# Fitting a nanobody to the edge of an acylphosphatase

The binder covers a surface where a helix, a loop and the edge of a β-sheet meet on its target, an acylphosphatase from Bacillota. It is a nanobody (VHH) of 123 residues, with three variable loops, CDR1 to CDR3, on a supporting framework. All structures and effects on binding here are computed by a model, not measured.

Target sequence: MMKRVNIEIFGRVQGVGFRYYSTQKANKLNISGWVTNRIDGSVEIDAQGEEKSIEKFIEWTKSGPSYARVDNINIKEKEIKDLENHEFNIR

Starting design: EVQVVESGGGLVQPGGSLRLSCAASGFTFNRKYRVVAWYRQAPGNQHERVAIISSDSDTDYPDSVKGRFTISRDNAKNTGYLQMNSLKSEDTAVYYCARESPIRSGLTVRFYWGQGTQVTVSS

Backbone model:
């Protein structure tokens, strides 16, 4: 079953490789979407994929790369998009 | 209300071992496993995660401690653990435990941190 989520990640999460490692993890899990740094210092991810893969991805974002310090995460389920590609990109 | 307390730090010689504990209180117990992570910070360095155990009990470690550190938890005692073996001077740091709190407002995940416990590896 396909699932789509928007994830906002707060803490010491920029400048620690979060976007890079998010791409690596998403590719291993066949997740489509994107990751970006927000002006407020947070990382935002939009992710779509198989439900169990999305669950594993969310679990990973609770900690992120080893130099990240995650303080809290807001997760919002979103309606599935018909995506023409299955890429996960840094924005 | 939610509190996280680390213990088990101390002074140890290189090659020695320590076991850190991470007790949490103020949690409403339920059947779901919660993420436990250990971080460290030495003077002049950034925080570094040294171990994490996921809700599914998957573990991960950076190369700097892999094979030497082992994370575990006991949900009945609401306690996480870090077994540190073959300690090196480079492991000297304040160690912090982070605990995932139960979520009461939608899809929010929050982590609570303790005050830290000092680990010093010195001859």

Numbering is sequential along each chain and follows no antibody scheme. At the start, the binder's CDR3 residues L107, V109 and F111 form backbone hydrogen bonds with target I75, I73 and D71, as neighbouring strands do. On the target helix, K62 forms a salt bridge with binder E100, and E59 hydrogen-bonds to binder S55 in CDR2. Framework residues cover the target loop from G64 to Y67.

Each mutant is built on the running best and compared with it. Replacements are always in the binder.

## CDR3 and its neighbours

Q: What does V109I do in CDR3?

A: The mutant ranks better and becomes the running best. Like valine, isoleucine rests against target K62 and pairs with the backbone of target I73. The contacts do not change, but the extra carbon may fill the space between helix and strand more fully.

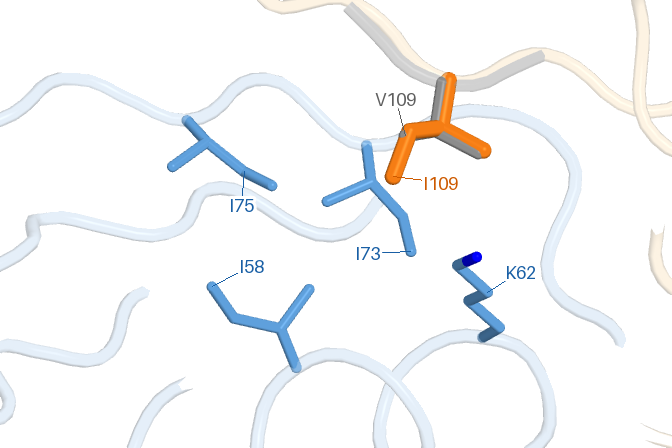
V109I is shown with the old side chain in gray, the new one in orange, and target I58, K62, I73 and I75 in blue. These views use one predicted model apiece and draw its polar contacts as dashes; some don't hold up in repeat predictions, and the text doesn't count them.

Q: How does S54L in CDR2 fare with L107I and F111W in CDR3?

A: This mutant is far less likely to bind, by the model. Beforehand, S54 lies against target E59, L107 pairs with target I75, and F111 leans on target K62. The mutant cannot be placed reliably, so its contacts are unknown and no single replacement can be blamed.

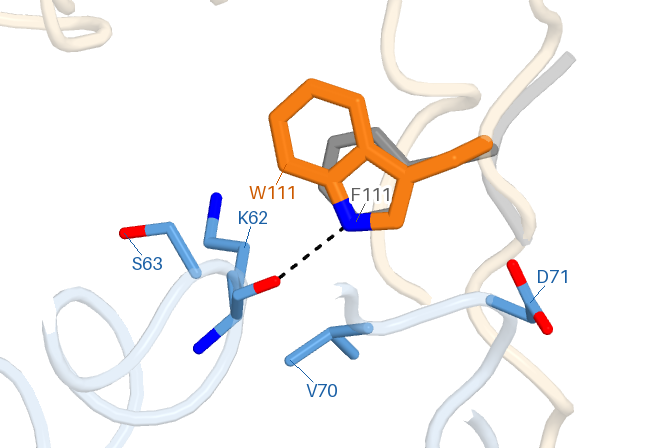
F111W is shown with target K62, S63, V70 and D71.

Q: What if F111W comes with S54D and E100M?

A: The result is a far poorer predicted binder, again without a dependable structure. Methionine cannot supply E100's salt bridge to target K62, and aspartate would bring a negative charge near target E59. Either could matter, as could the bulk of tryptophan.

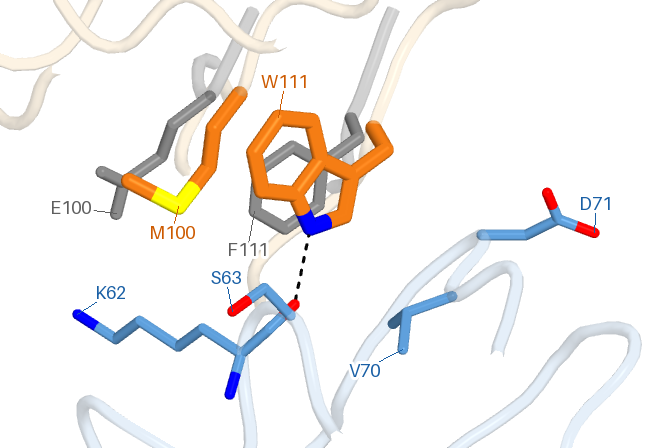
F111W and E100M appear beside target K62, S63, V70 and D71.

Q: What follows from I103S and S105N in CDR3?

A: The pair ranks far better, and both replacements are carried forward. Neither position keeps contact with the target before or after, and binder T108 loses its hydrogen bond to target N74. The contacts do not explain the gain, though an effect on loop shape is possible.

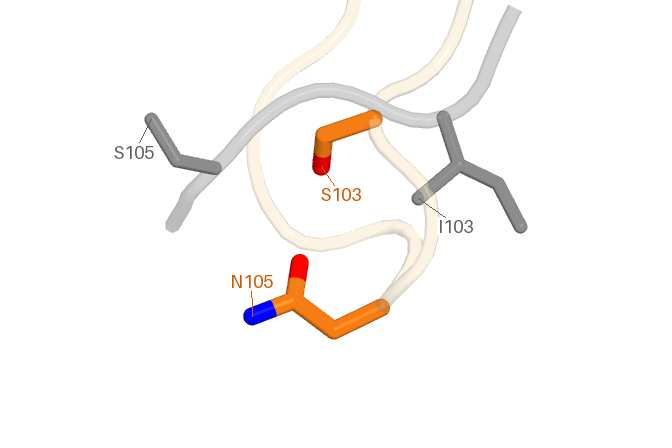
I103S and S105N are shown with no target residue near enough to draw.

Q: How do S55N in CDR2 and L107I and R110Y in CDR3 perform?

A: They are predicted to impair binding greatly. N55 still touches target E59 but trades serine's hydrogen bonds to it for one to target K62. I107 keeps its backbone bond to target I75 but loses leucine's packing there. These losses may outweigh Y110 settling against target N72 and the return of binder T108's bond to N74.

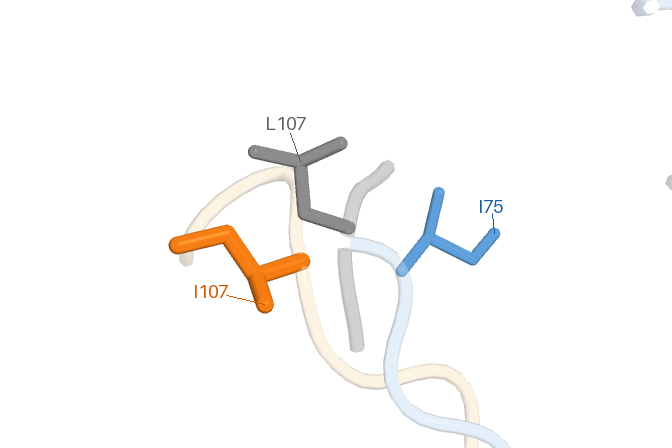
L107I is shown next to target I75.

Q: What about D56S in CDR2 with F111Y?

A: This combination ranks far worse. Position 56 loses its faint contact with target E59. Tyrosine keeps the ring's contacts and adds a hydrogen bond to the backbone of target K62, while binder I109 gains packing against that lysine and E100 loses it. The hydroxyl may disturb the fit around K62, but its effect is not isolated.

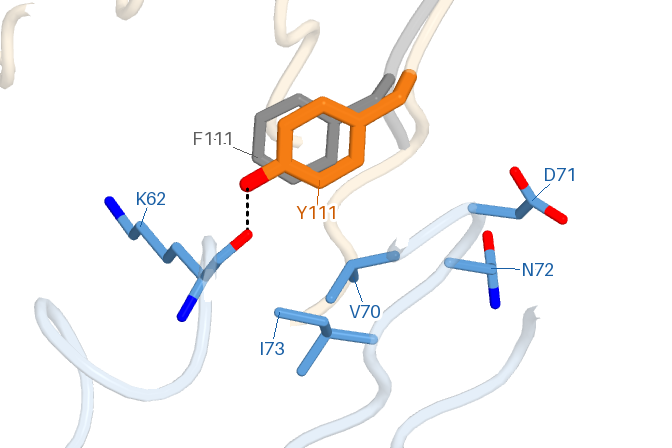
F111Y is shown among target K62, V70, D71, N72 and I73.

Q: What happens with I109L, R110K and F111L along the CDR3 strand?

A: By the model, binding becomes far less likely. Backbone pairing survives, L109 meets target K62 and K110 meets target N72. L111 still reaches target V70 but lacks the ring's contact with K62, and framework R49 loses hydrogen bonds to the backbone of target S63 and P65. Even conservative replacements can shift contacts elsewhere.

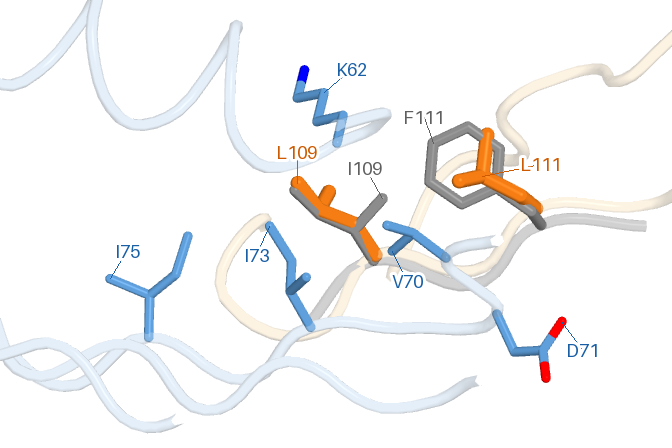
I109L and F111L appear with target K62, V70, D71, I73 and I75.

## The target helix and the adjoining strand

Q: What does E100Q do on its own?

A: It ranks far worse. E100 lies against target K62 and pairs with its positive charge, whereas the mutant has no trustworthy placement. Glutamine is nearly the same size but neutral, which suggests that the charge itself matters.

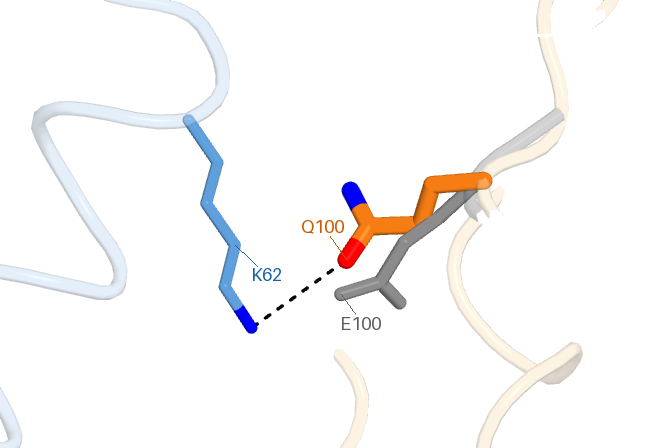
E100Q is shown beside target K62.

Q: How does a mutant with S55Y, D56N and L107T compare?

A: It is a far poorer predicted binder. Y55 rests on target E59 without serine's hydrogen bonds, and N56 has no lasting target contact. The smaller, more polar T107 keeps the backbone bond to target I75 but no longer packs there. Both sites may contribute.

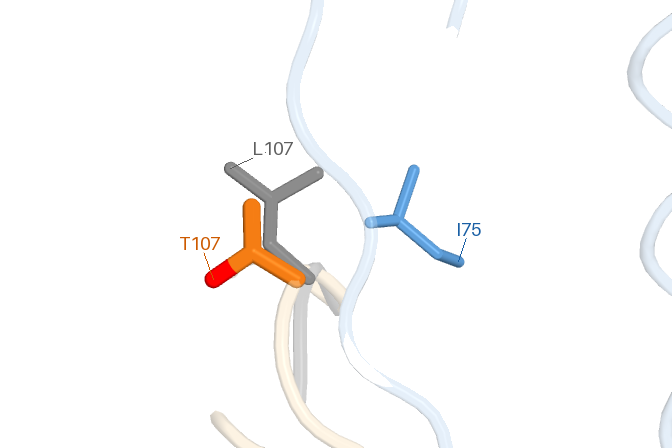
L107T is shown with target I75.

Q: What is the effect of I109L with R110T?

A: The mutant ranks far worse. L109 keeps its contacts with target I73 and adds others with K62 and N72, while T110 hydrogen-bonds to N72, which arginine only grazes. These contacts do not account for the drop. Leucine lacks isoleucine's strand-favoring β-branch, but it is never tested alone.

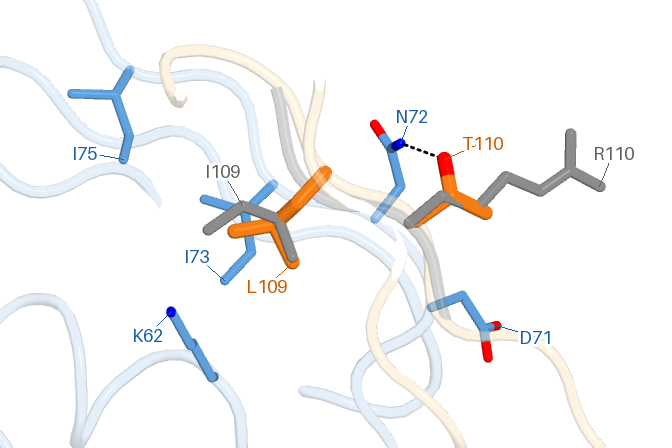
I109L and R110T appear with target K62, D71, N72, I73 and I75.

Q: Where do I52N in CDR2, R110H and F111K leave the design?

A: It is far less likely to bind, by the model, which finds no reliable arrangement for the complex. In the running best, I52 only brushes target S63, and R110 target D71 and N72, while F111 sits against target K62 and V70. F111K is a plausible suspect, since it would remove the ring and bring like charges together.

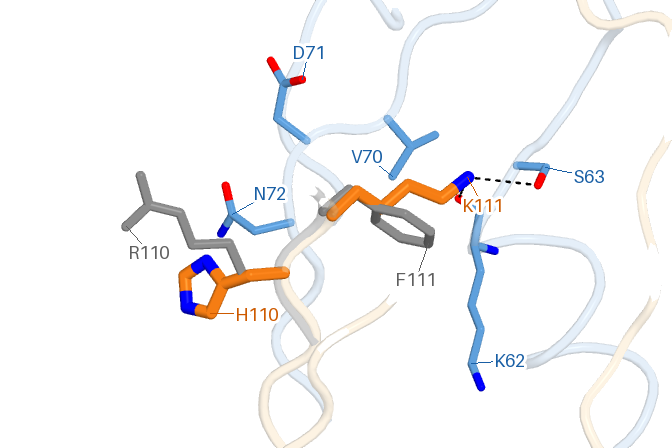
F111K and R110H are shown with target K62, S63, V70, D71 and N72.

Q: What does S55Y do alone?

A: It ranks worse. Serine hydrogen-bonds to target E59 through both side chain and backbone, whereas the bulky tyrosine hardly reaches it. The drop is smaller than when D56N and L107T accompany it, suggesting that one or both add a cost.

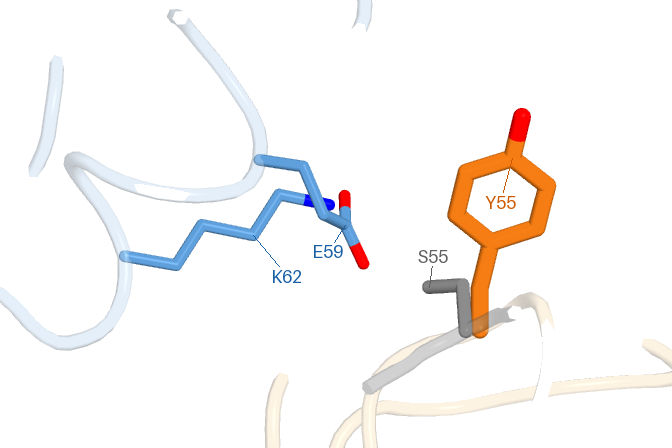
S55Y is shown near target E59 and K62.

Q: And I109Q alone?

A: This replacement is predicted to impair binding severely. Isoleucine nestles against target I73 and pairs with its backbone, while the mutant's position is too uncertain to assign contacts. A polar amide probably suits this hydrophobic spot poorly.

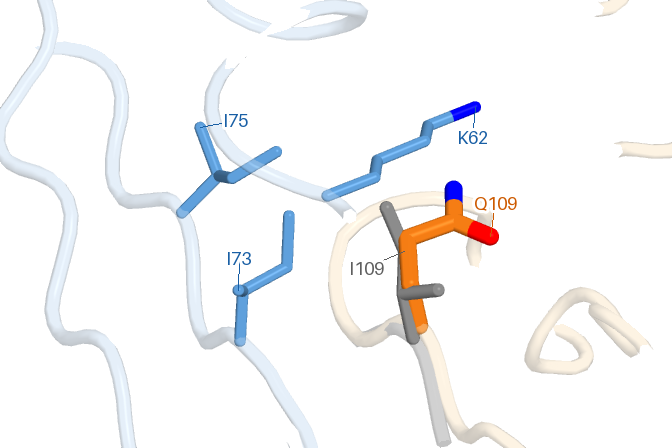
I109Q appears with target K62, I73 and I75.

Q: What if I109Q is joined by S54M and D56N?

A: This mutant also ranks far worse. Q109 keeps the backbone pairing and hydrogen-bonds to target K62, but packing against target I73 disappears, as does that of binder L107 against target I75. The CDR2 contacts with target E59 stay much the same, which again points toward position 109.

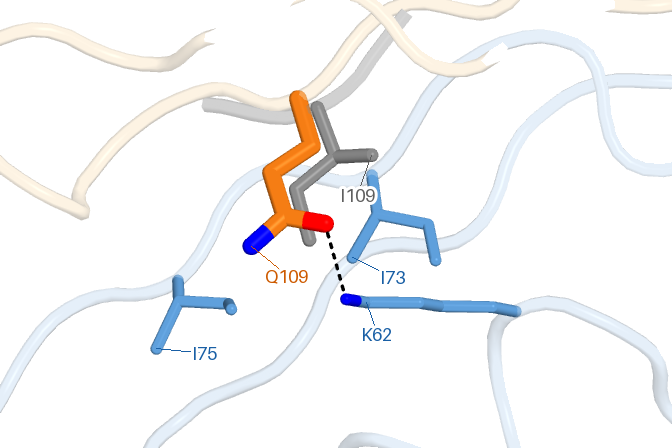
I109Q in this mutant is shown with target K62, I73 and I75.

## Across the three binder loops

Q: What comes of R31T in CDR1, S57G in CDR2 and N105T in CDR3?

A: The mutant is a poorer predicted binder. R31T removes a positive charge near target K62, and binder W113 gains a hydrogen bond to target D71, both seemingly helpful. None of the new residues holds a target contact, so the interface leaves the decline unexplained.

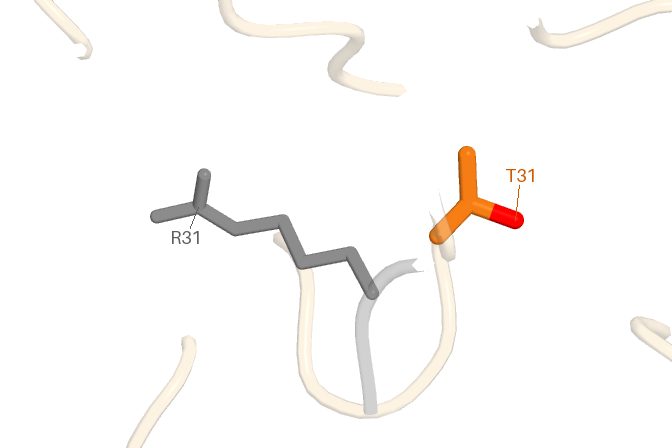
R31T is shown with the old binder laid onto the new pose and no target residue close enough to draw.

Q: What comes of S54N and D56F in CDR2 with P102V in CDR3?

A: They are predicted to improve binding, and all three enter the running best. N54 lies against target E59 as serine does, and F56 rests on E59 where aspartate only skims it. Position 102 stays without lasting target contact, while binder I109 gains packing against target K62. Exchanging a negative charge near E59 for a ring may help, though the credit cannot be divided.

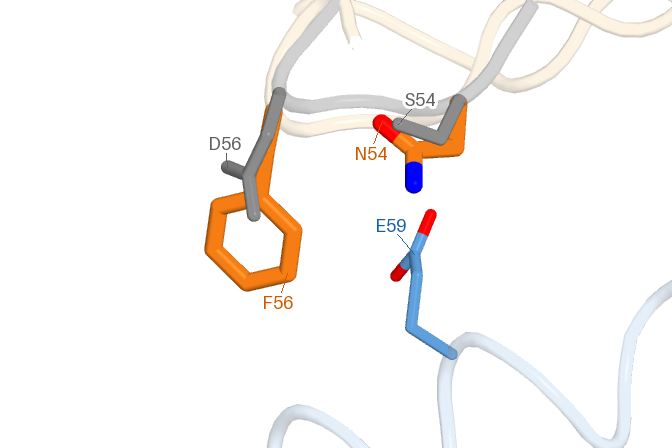
S54N and D56F are shown beside target E59.

Q: How does V35P in CDR1 fare with N54S?

A: The pair ranks far worse. Position 35 keeps a light touch on target E59 but loses that on K62, and S54 still meets E59. Serine occupies position 54 in the earlier running bests, so suspicion falls on proline, which lacks a backbone NH and may distort the binder's fold.

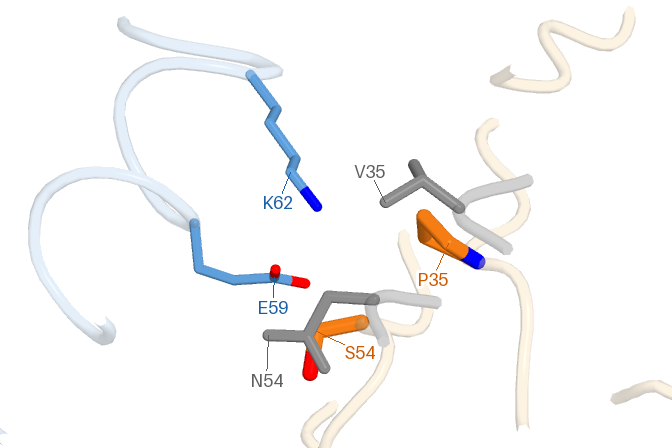
N54S and V35P appear with target E59 and K62.

Q: What do E100W and T108H do in CDR3?

A: By the model, they make binding far less likely, and the new contacts cannot be established. T108 has only glancing contact with target I73 and N74, whereas E100 supplies the salt bridge to target K62. Losing that charge is the likelier cause, in line with E100Q.

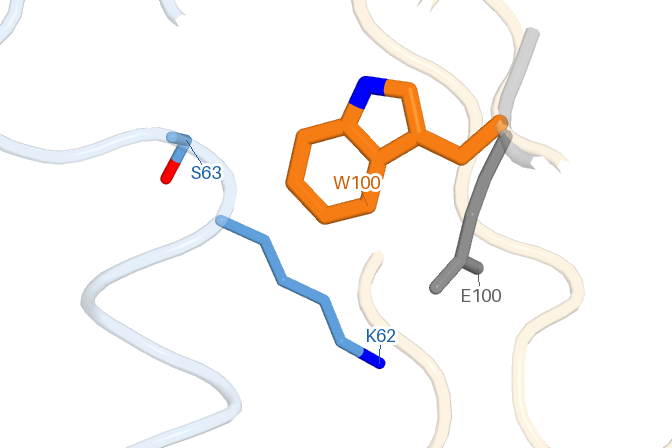
E100W is shown with target K62 and S63.

## The whole interface

The best design overall carries S54N, D56F, P102V, I103S, S105N and V109I. It ranks far better than the start, and its interface is predicted with confidence.

Final design: EVQVVESGGGLVQPGGSLRLSCAASGFTFNRKYRVVAWYRQAPGNQHERVAIINSFSDTDYPDSVKGRFTISRDNAKNTGYLQMNSLKSEDTAVYYCARESVSRNGLTIRFYWGQGTQVTVSS

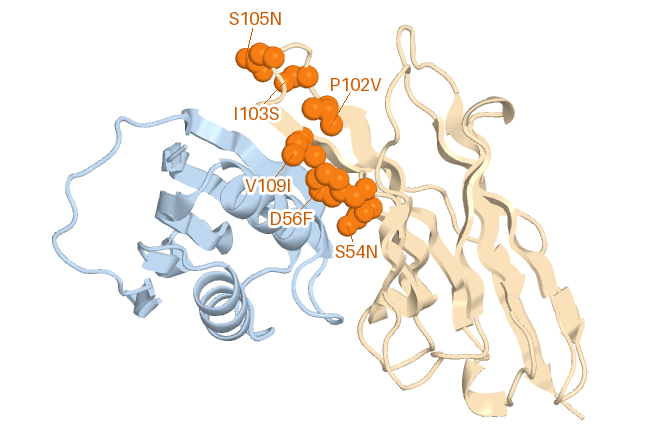
The final complex shows the target in pale blue, the binder in pale orange and the side chains that differ from the start as orange spheres.

The predictions favor a binder that pairs its CDR3 backbone with target D71, I73 and I75 and surrounds target K62. That calls for a negative glutamate at binder position 100, hydrophobic isoleucine at 109 and, judging only from combined replacements, phenylalanine at 111 and leucine at 107. Facing target E59, they favor a small, hydrogen-bonding serine at 55, with N54 and F56 supported as a group with V102. The polar pair S103 and N105 is favored despite lacking direct contact. Binder framework residues Q46, E48, R49 and W113 cover target R12, Y67, S63 to S66 and R69 respectively, but are never varied.

The predictions argue against neutralizing position 100, making 109 polar or putting a bulky ring at 55. They also argue against judging by added hydrogen bonds, since several mutants gain them and still rank far worse.